Scientist: The target is glucose-6-phosphate isomerase from the Parcubacteria group: MEVKTQLKNEKPDIKRSLKELRSVLYDQEWYKKAKNFIVYYVWRGVKKEGDLRYDITIIPPKMLGKEFPKTKGHKHLNNFQELITVLEGQAFYLSQWGKKNKINKIQVVKARKGDWIIMPANCDHLTINPAKKRLVMANWLSKKCKSDYSLFEKYQGAGYYYTKTGWLKNRNYAKITKLRFKKPLKSSPKNLDFLKK

The starting nanobody, numbered sequentially along its chain, is: QVKLQESGGGLVQPGGSLRLSCASSVPLSRFYGLGWYRQAPGKQRELVAGILGRSIIKYADSVKGRFTISRDDAKNTVFLQMNSLTTEDTAVYYCNAKRLGDEGEEDYWGQGTQVTVSS

The two are predicted to dock like this:
């Protein structure tokens, strides 16, 4: 699908600092001594198509103590889906379903340059950069999409952390099911109507 | 530490072409953004063309279809191919590179190269 490119700002619209991620970090002891820095950057609306916007996210490979760099994580209000592709580097896309401190399903999609991911509705999700080089990714999503950060803020992140020693359970959840791993799509969907709701 | 050096400017007749080069003292992969800006006398500096990451390219409307930005990572060089030039393209052209620092974006600028389109 070809989409007309619109001129956008050269500066990022969002700069997420380490301080802003404090509530979701695995390595709290490291955080107490760490100097603040920007964990990831977002450019919103680099392209547009009707009610859809195309955002760019860059996550440098700087570790969060023992944990790999990640987005803060959220759930989309009003059940909007999201279409994601990796432009540079590698990503782990974690999504989870549950109620309060009980996780009934949690999955990870491992993706690399050229892979596509449909982020489902009704899940809390985040992106991890597991590599030693930067992650550059793009998202198609509705301009009407709003984010709810409250679950991850309350329970200190997702049900698992990705660390130097691998996946570790987040003990702030009373129930966590086993991680499932799913494969990404190898090409984009032909149209984006499923993102409009 | 980061140094950018432009070259390739000069005097050209309307309808002509020029190719600008910007040599970087460090690998281009250290930057998240690369671009060309221009400033005509009495005007504000404006974006001409840019690359976000490795592949997201944008152009000012006034140059779209006539100018092409590109990069050669092996040579640490960014290019601006300028075709079908008009007198409205007369300006000093500046190379810009953007890096993600710990406290935000860091901008680096070259010294500029003059492009003059005149019969």
């Amino acid at each position: 699908m070809e989409v007309k490119t619109q001129l956008k700002n050269e500066k990022p619209d969002i700069k997420r600092s380490l301080k802003e991620l404090r509530s979701v970090l695995y390595d709290q002891e490291w955080y107490k001594k760490a100097k603040n820095f920007i964990v990831y950057y977002v450019w919103r609306g680099v392209k547009k198509e009707g009610d859809l916007r195309y955002d760019i996210t860059i996550i440098p490979p700087k570790m969060l103590g023992k944990e790999f760099p990640k987005t803060k994580g959220h759930k989309h209000l009003n059940n909007f889906q999201e279409l994601i592709t990796v432009l540079e580097g590698q990503a782990f896309y974690l999504s989870q379903w549950g109620k309060k401190n009980k996780i009934n399903k949690i999955q990870v999609v491992k993706a690399r340059k050229g892979d596509w991911i449909i982020m489902p509705a009704n899940c809390d999700h985040l992106t991890i950069n597991p590599a030693k080089k930067r992650l550059v990714m793009a998202n198609w999503l509705s301009k009407k999409c709003k984010s709810d950060y409250s679950l991850f803020e309350k329970y200190q992140g997702a049900g698992y952390y990705y660390t130097k020693t691998g996946w570790l359970k987040n003990r702030n959840y009373a129930k966590i099911t086993k991680l499932r791993f799913k494969k990404p799509l190898k090409s984009s969907p032909k149209n984006l109507d499923f993102l409009k709701k | 530490q980061v140094k950018l050096q432009e070259s390739g400017g000069g005097l050209v007749q309307p309808g002509g072409s020029l190719r600008l080069s910007c040599a970087s003292s460090v690998p281009l992969s250290r930057f998240y953004g690369l671009g060309w800006y221009r400033q005509a006398p009495g005007k504000q500096r404006e974006l001409v063309a840019g690359i976000l990451g490795r592949s997201i390219i944008k152009y000012a409307d006034s140059v779209k279809g006539r100018f092409t930005i590109s990069r050669d990572d092996a040579k640490n060089t960014v290019f601006l191919q300028m075709n079908s030039l008009t007198t409205e393209d007369t300006a000093v052209y500046y190379c810009n590179a953007k890096r993600l620092g710990d406290e935000g974006e860091e901008d680096y600028w070259g010294q500029g190269t003059q492009v003059t389109v005149s019969s």

Colleague: None of these binders has been made or tested, so every structure and binding effect is a prediction.

Scientist: The first trial changes the binder's Tyr59 to Asn, in CDR2. The tyrosine only grazes the target's Leu7. What happens?

Colleague: Predicted binding is about the same, so the baseline stays. Asn59 makes no steady contact, suggesting a peripheral position, though binder Lys98 gains a salt bridge to target Glu10.

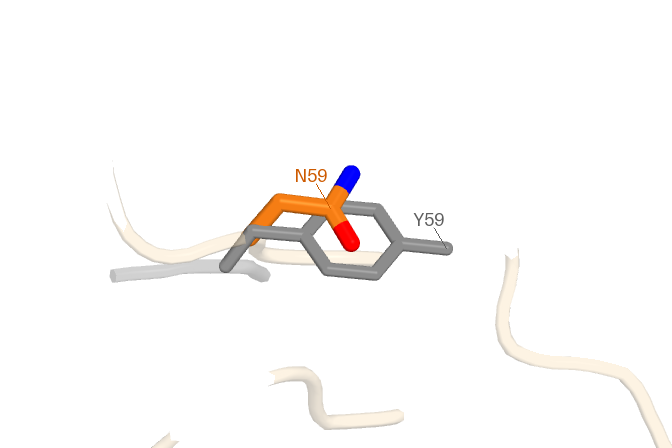
Tyr59 to Asn, with no target residue near enough to draw; close-ups show old side chains gray, new ones orange and target residues blue. Each close-up shows one of several predicted models, with close polar atoms joined by dashes; some don't hold up in repeat predictions, and the text doesn't count them.

Scientist: What about Gly53 to Leu in CDR2 with Arg99 to Glu in CDR3? The glycine brushes target Glu88 and Arg134, and the arginine has no steady partner.

Colleague: The modelled interaction gets stronger, and this becomes the baseline. Leu53 packs against target Ile56 and Val136, while Glu99 makes no lasting contact. Covering that hydrophobic strand surface is a plausible reason, but the two mutations aren't separated.

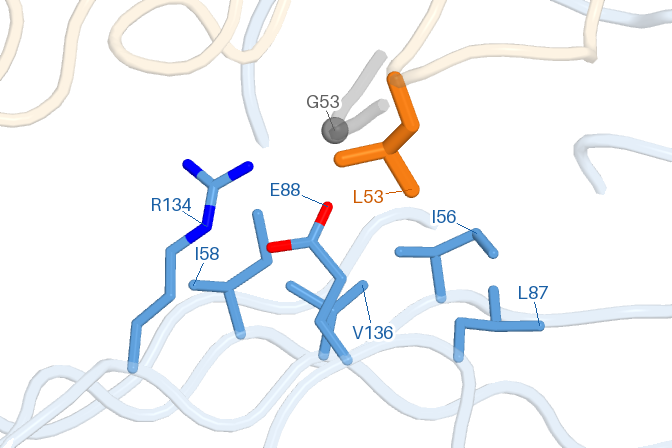
Gly53 to Leu, with target Ile56, Ile58, Leu87, Glu88, Arg134 and Val136.

Scientist: Next are Lys98 to His and Leu100 to Val, in CDR3. The lysine lies against target Lys11 and forms a salt bridge with Glu10; the leucine rests on target Tyr41 and Ile58.

Colleague: This pair is predicted to bind far more weakly, with no reliable pose. Histidine is mostly uncharged and valine has less reach, so either could undo a useful contact.

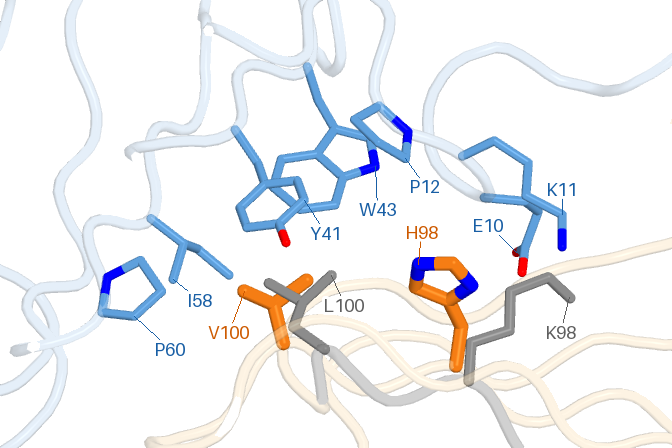
Lys98 to His and Leu100 to Val, with target residues including Glu10, Lys11, Tyr41 and Ile58.

Scientist: And Leu52 to Ile in CDR2, where the leucine sits against target Trp43 and Val46?

Colleague: The modelled interaction weakens. The binder shifts, Ile52 meets target Leu7 and Glu10 instead, and binder Asp107 loses a salt bridge to target Lys11. Other contacts form, so the cost may lie in the rearrangement as a whole.

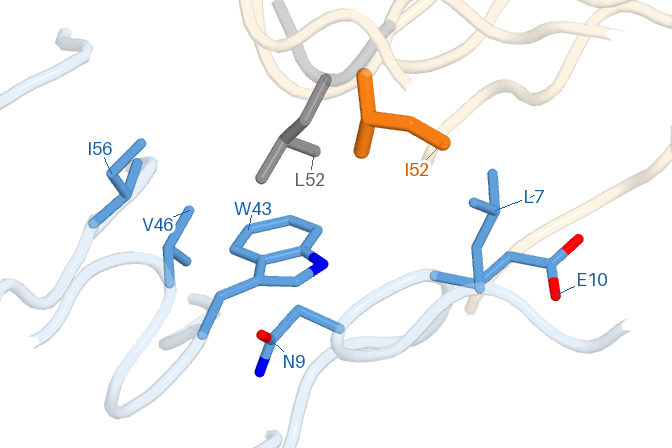
Leu52 to Ile, with target Leu7, Asn9, Glu10, Trp43, Val46 and Ile56.

Scientist: Suppose Leu52 goes to Phe, leaving the same contacts in question, alongside Arg30 to Asn in CDR1, where arginine skims target Arg134.

Colleague: Predicted binding hardly changes, and the baseline stands. Phe52 also moves to target Leu7 and Glu10 in a shifted pose, while Asn30 still skims Arg134. Binder Leu53 and Leu100 pick up target Trp43, perhaps offsetting the lost packing.

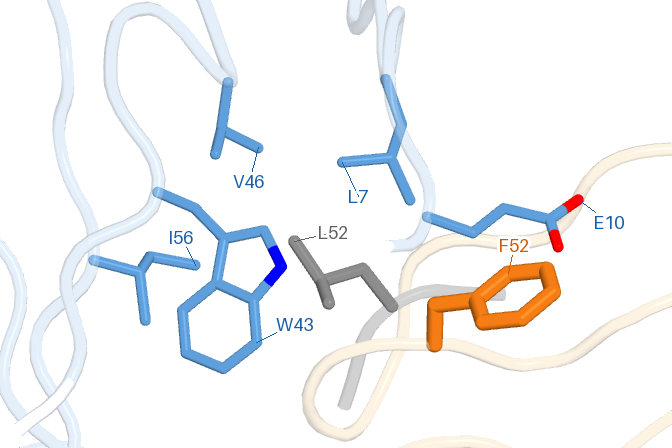
Leu52 to Phe, with target Leu7, Glu10, Trp43, Val46 and Ile56.

Scientist: How do Ser29 to Ala and Leu100 to Ile fare? The CDR1 serine just reaches target Arg134, and the leucine covers target Tyr41 and Ile58.

Colleague: The design is predicted to bind more weakly. Ile100 adds target Trp43, and both new residues make backbone hydrogen bonds to Arg134. But the pose moves, and binder Glu105 leaves target Lys11 and Pro12, which may outweigh those gains.

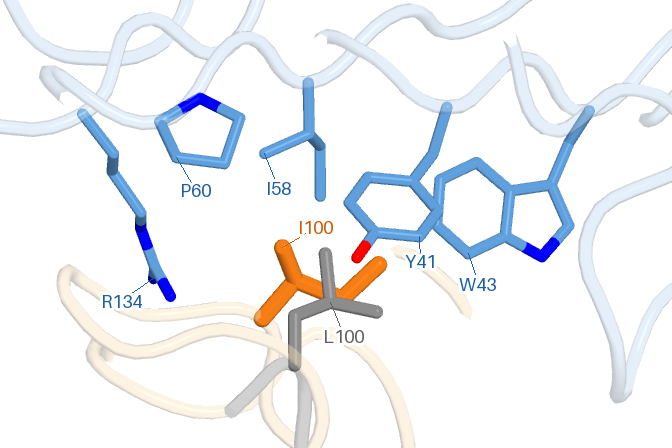
Leu100 to Ile, with target Tyr41, Trp43, Ile58, Pro60 and Arg134.

Scientist: Now take Leu53 to Gln with Glu105 to Phe. The leucine contacts target Ile56 and Val136. The CDR3 glutamate lies along target Lys11 and Pro12 and pairs with Lys15.

Colleague: Modelled binding is much weaker, and no convincing pose emerges. A polar amide faces a hydrophobic patch and a salt bridge loses its acid; either mismatch might be responsible.

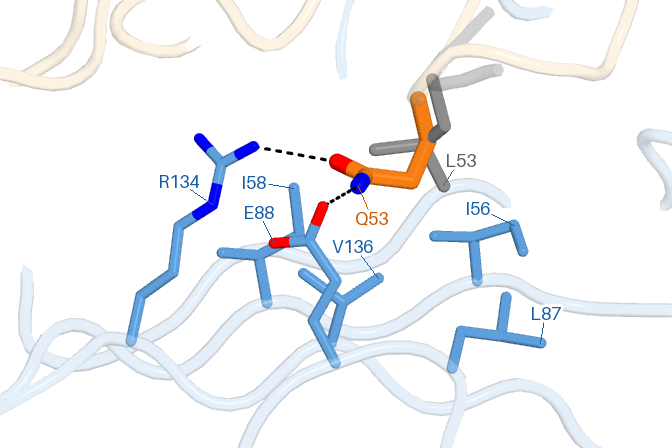
Leu53 to Gln, with target Ile56, Ile58, Leu87, Glu88, Arg134 and Val136.

Scientist: Another trial combines Ile56 to Tyr, in CDR2, with Leu100 to Trp. The binder's isoleucine touches the target's Val46 and Ile56, and the leucine its Tyr41 and Ile58.

Colleague: The modelled interaction gets far weaker, without a trustworthy pose. One or both aromatic rings may be too bulky for surfaces that accommodate aliphatic side chains.

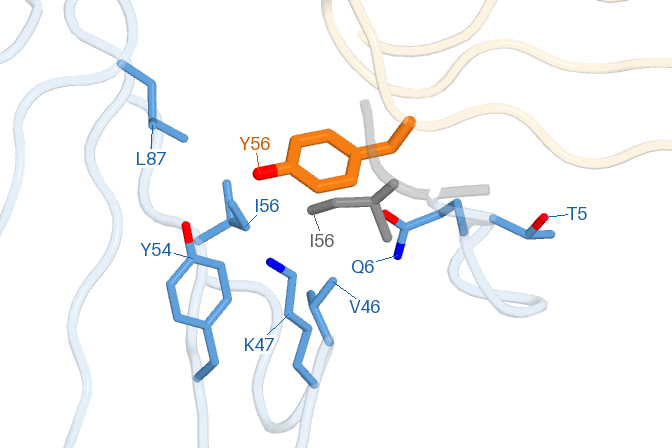
Binder Ile56 to Tyr, with target residues including Val46, Tyr54, Ile56 and Leu87.

Scientist: What does Lys58 to Leu do? That CDR2 lysine leans on target Leu7.

Colleague: It is predicted to bind more weakly. Leu58 keeps target Leu7 and adds Thr5, while binder Lys98 comes off target Lys11. The packing doesn't clearly explain it, though lysine's charge or flexibility may suit this spot.

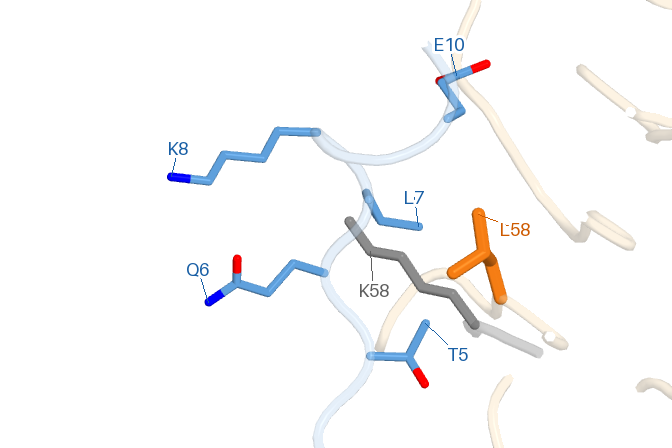
Lys58 to Leu, with target Thr5, Gln6, Leu7, Lys8 and Glu10.

Scientist: And Arg54 to Val in CDR2? The arginine pairs with target Glu88 in the starting design, but has no steady contact in the baseline.

Colleague: This design is predicted to bind more tightly and becomes the baseline. Val54 packs against target Val136. As the pose shifts, binder Phe31 makes a backbone hydrogen bond to target Arg134, binder Tyr32 bonds to target Glu10's backbone, and binder Leu52 trades target Trp43 and Val46 for Glu10. Valine probably suits the hydrophobic strand, and losing a positive charge near Arg134 may help.

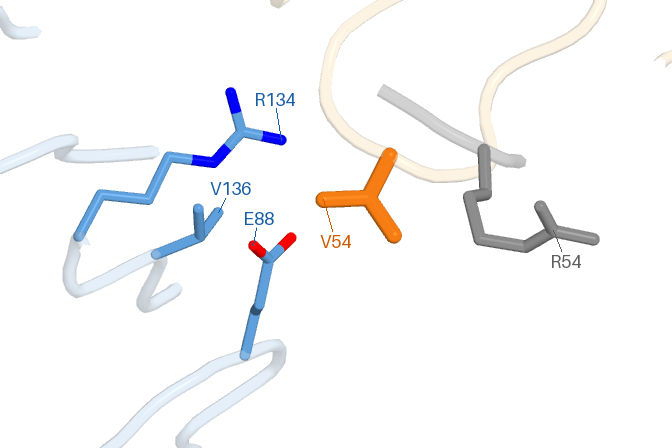
Arg54 to Val, with target Glu88, Arg134 and Val136.

Scientist: Back in CDR3, consider Asp102 to Met and Gly104 to Asn. The aspartate touches target Phe37, bonds backbone to backbone with Ile38 and forms a salt bridge with Lys62. The glycine grazes target Lys15, Ile38 and Tyr41.

Colleague: The modelled interaction gets weaker. Met102 keeps all three partners but cannot form the salt bridge, while Asn104 hydrogen-bonds to target Lys15. The cost could come from the missing charge or from losing glycine's flexibility.

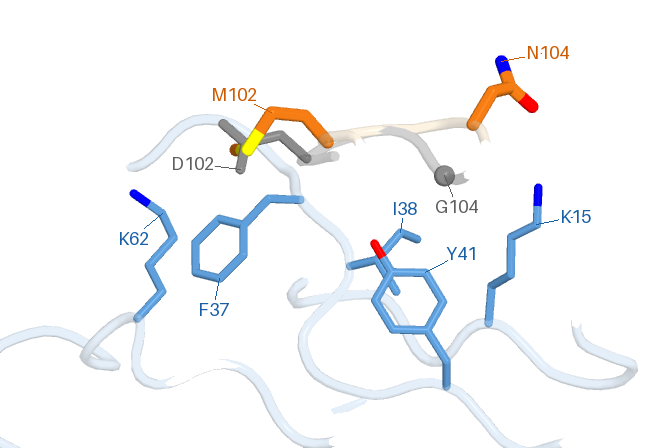
Asp102 to Met and Gly104 to Asn, with target Lys15, Phe37, Ile38, Tyr41 and Lys62.

Scientist: How about Lys58 to Trp, with the lysine still resting on target Leu7?

Colleague: Predicted binding falls sharply. Trp58 packs on Leu7 and hydrogen-bonds to its backbone, but binder Phe31 loses its bond to target Arg134 and CDR2's packing is reshuffled. As with leucine, a more hydrophobic residue seems a poor substitute for this lysine.

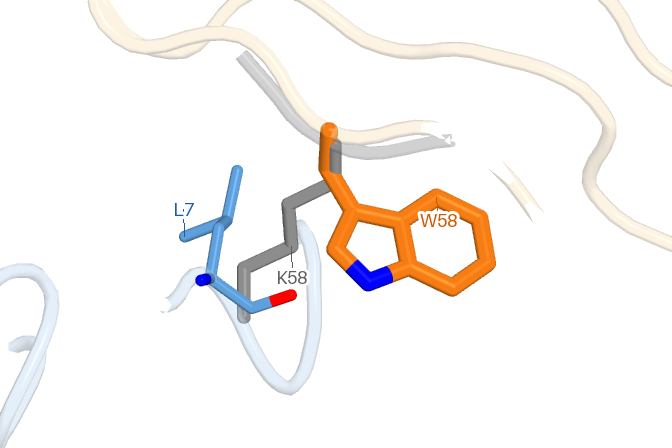
Lys58 to Trp beside target Leu7, with the old binder laid onto the new pose.

Scientist: Then there is Leu52 to Asn with Gly104 to Ala. The leucine now touches target Glu10, and the glycine lightly meets target Lys15, Ile38 and Tyr41.

Colleague: Together they are predicted to bind much more weakly, and the pose is uncertain. Position 52 may need a nonpolar side chain, or the CDR3 loop may need its glycine.

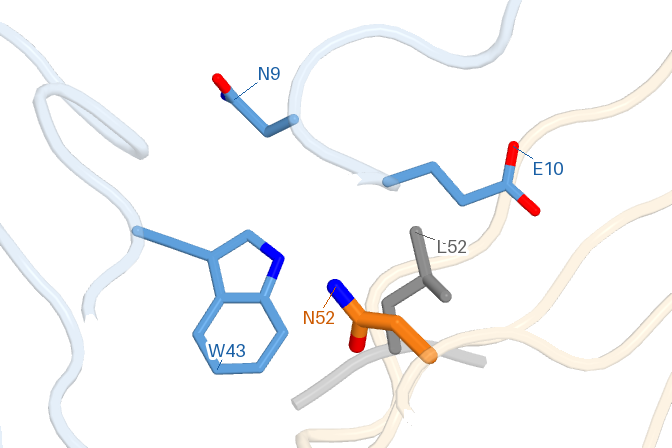
Leu52 to Asn, with target Asn9, Glu10 and Trp43.

Scientist: What does Leu52 to Ile do on this baseline, starting from the contact with target Glu10?

Colleague: The modelled interaction is essentially unchanged, so leucine stays. Ile52 touches target Leu7 and Glu10, as it does in the earlier trial. This baseline already places position 52 at Glu10, which may be why the mutation now costs so little.

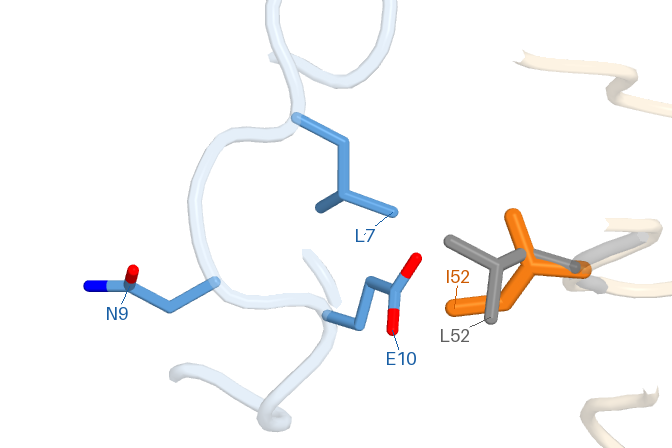
Leu52 to Ile, with target Leu7, Asn9 and Glu10.

Scientist: And Ser55 to Asp with Lys58 to Trp, both in CDR2? The serine has no steady partner, and the lysine contacts target Leu7.

Colleague: Weaker binding is predicted. Trp58 still packs against Leu7, and Asp55 finds no partner. The drop is smaller than with tryptophan alone, but the contacts don't show why.

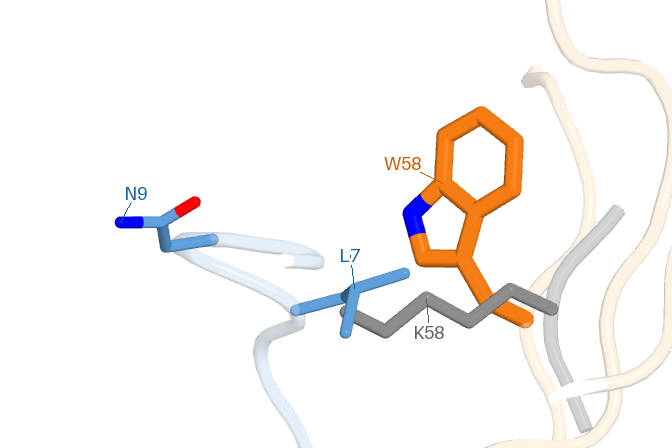
Lys58 to Trp, with target Leu7 and Asn9.

Scientist: What about Asp102 to Glu with Gly104 to Arg? The aspartate engages target Phe37, Ile38 and Lys62, while the glycine brushes target Lys15, Ile38 and Tyr41.

Colleague: The modelled interaction weakens. Glu102 keeps the backbone bond and salt bridge but loses target Phe37, and Arg104 only skims target Tyr41. So keeping the acid isn't enough here. Every design replacing Gly104 fares worse, which hints that glycine matters, though it is never changed alone.

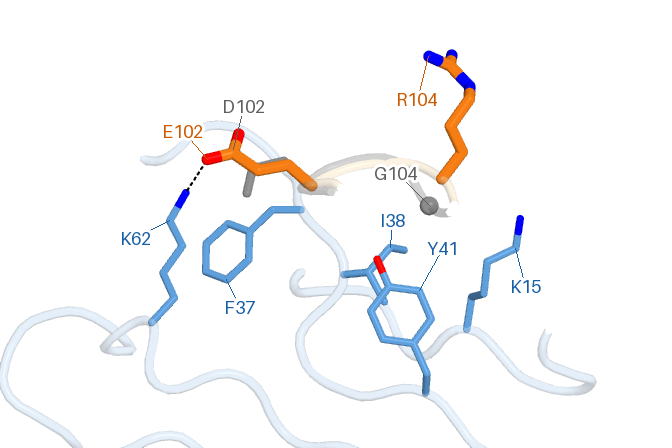
Asp102 to Glu and Gly104 to Arg, with target Lys15, Phe37, Ile38, Tyr41 and Lys62.

Scientist: Which design comes out best overall?

Colleague: The one carrying Gly53 to Leu, Arg54 to Val and Arg99 to Glu. It is predicted to bind far more tightly than the start, with moderate confidence in its interface: QVKLQESGGGLVQPGGSLRLSCASSVPLSRFYGLGWYRQAPGKQRELVAGILLVSIIKYADSVKGRFTISRDDAKNTVFLQMNSLTTEDTAVYYCNAKELGDEGEEDYWGQGTQVTVSS

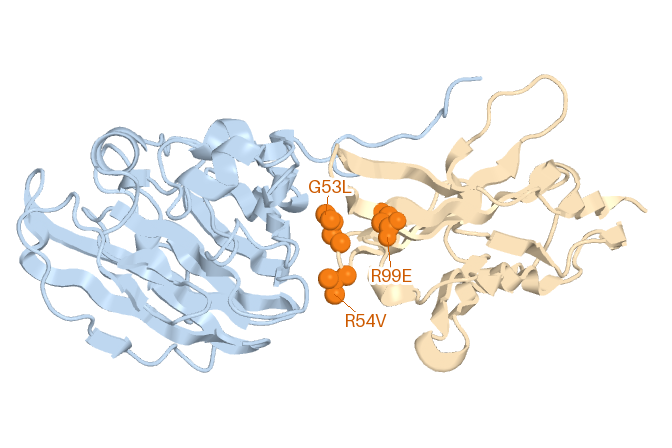
The final complex, with the target pale blue, the binder pale orange and side chains that differ from the start as orange spheres.

Scientist: So what does this target want from a binder?

Colleague: The predictions favor aliphatic side chains over its hydrophobic strands. Binder Leu53 covers target Trp43 and Ile56, Val54 meets target Val136, the binder's own Ile56 meets target Val46, and Leu100 spans target Tyr41, Trp43 and Ile58. Around that patch, they favor acids at binder positions 102 and 105, pairing with target Lys62 and Lys15. Backbone hydrogen bonds from binder Phe31, Gly101 and Asp102 reach target Arg134, Tyr41 and Ile38.

They also favor keeping the binder's Lys58, a nonpolar residue at 52, and probably Gly104. Avoid leucine or tryptophan at 58. On the less certain evidence of paired mutations, avoid large aromatics at 56 and 100, polar residues at 52 and 53, and giving up the CDR3 salt bridges.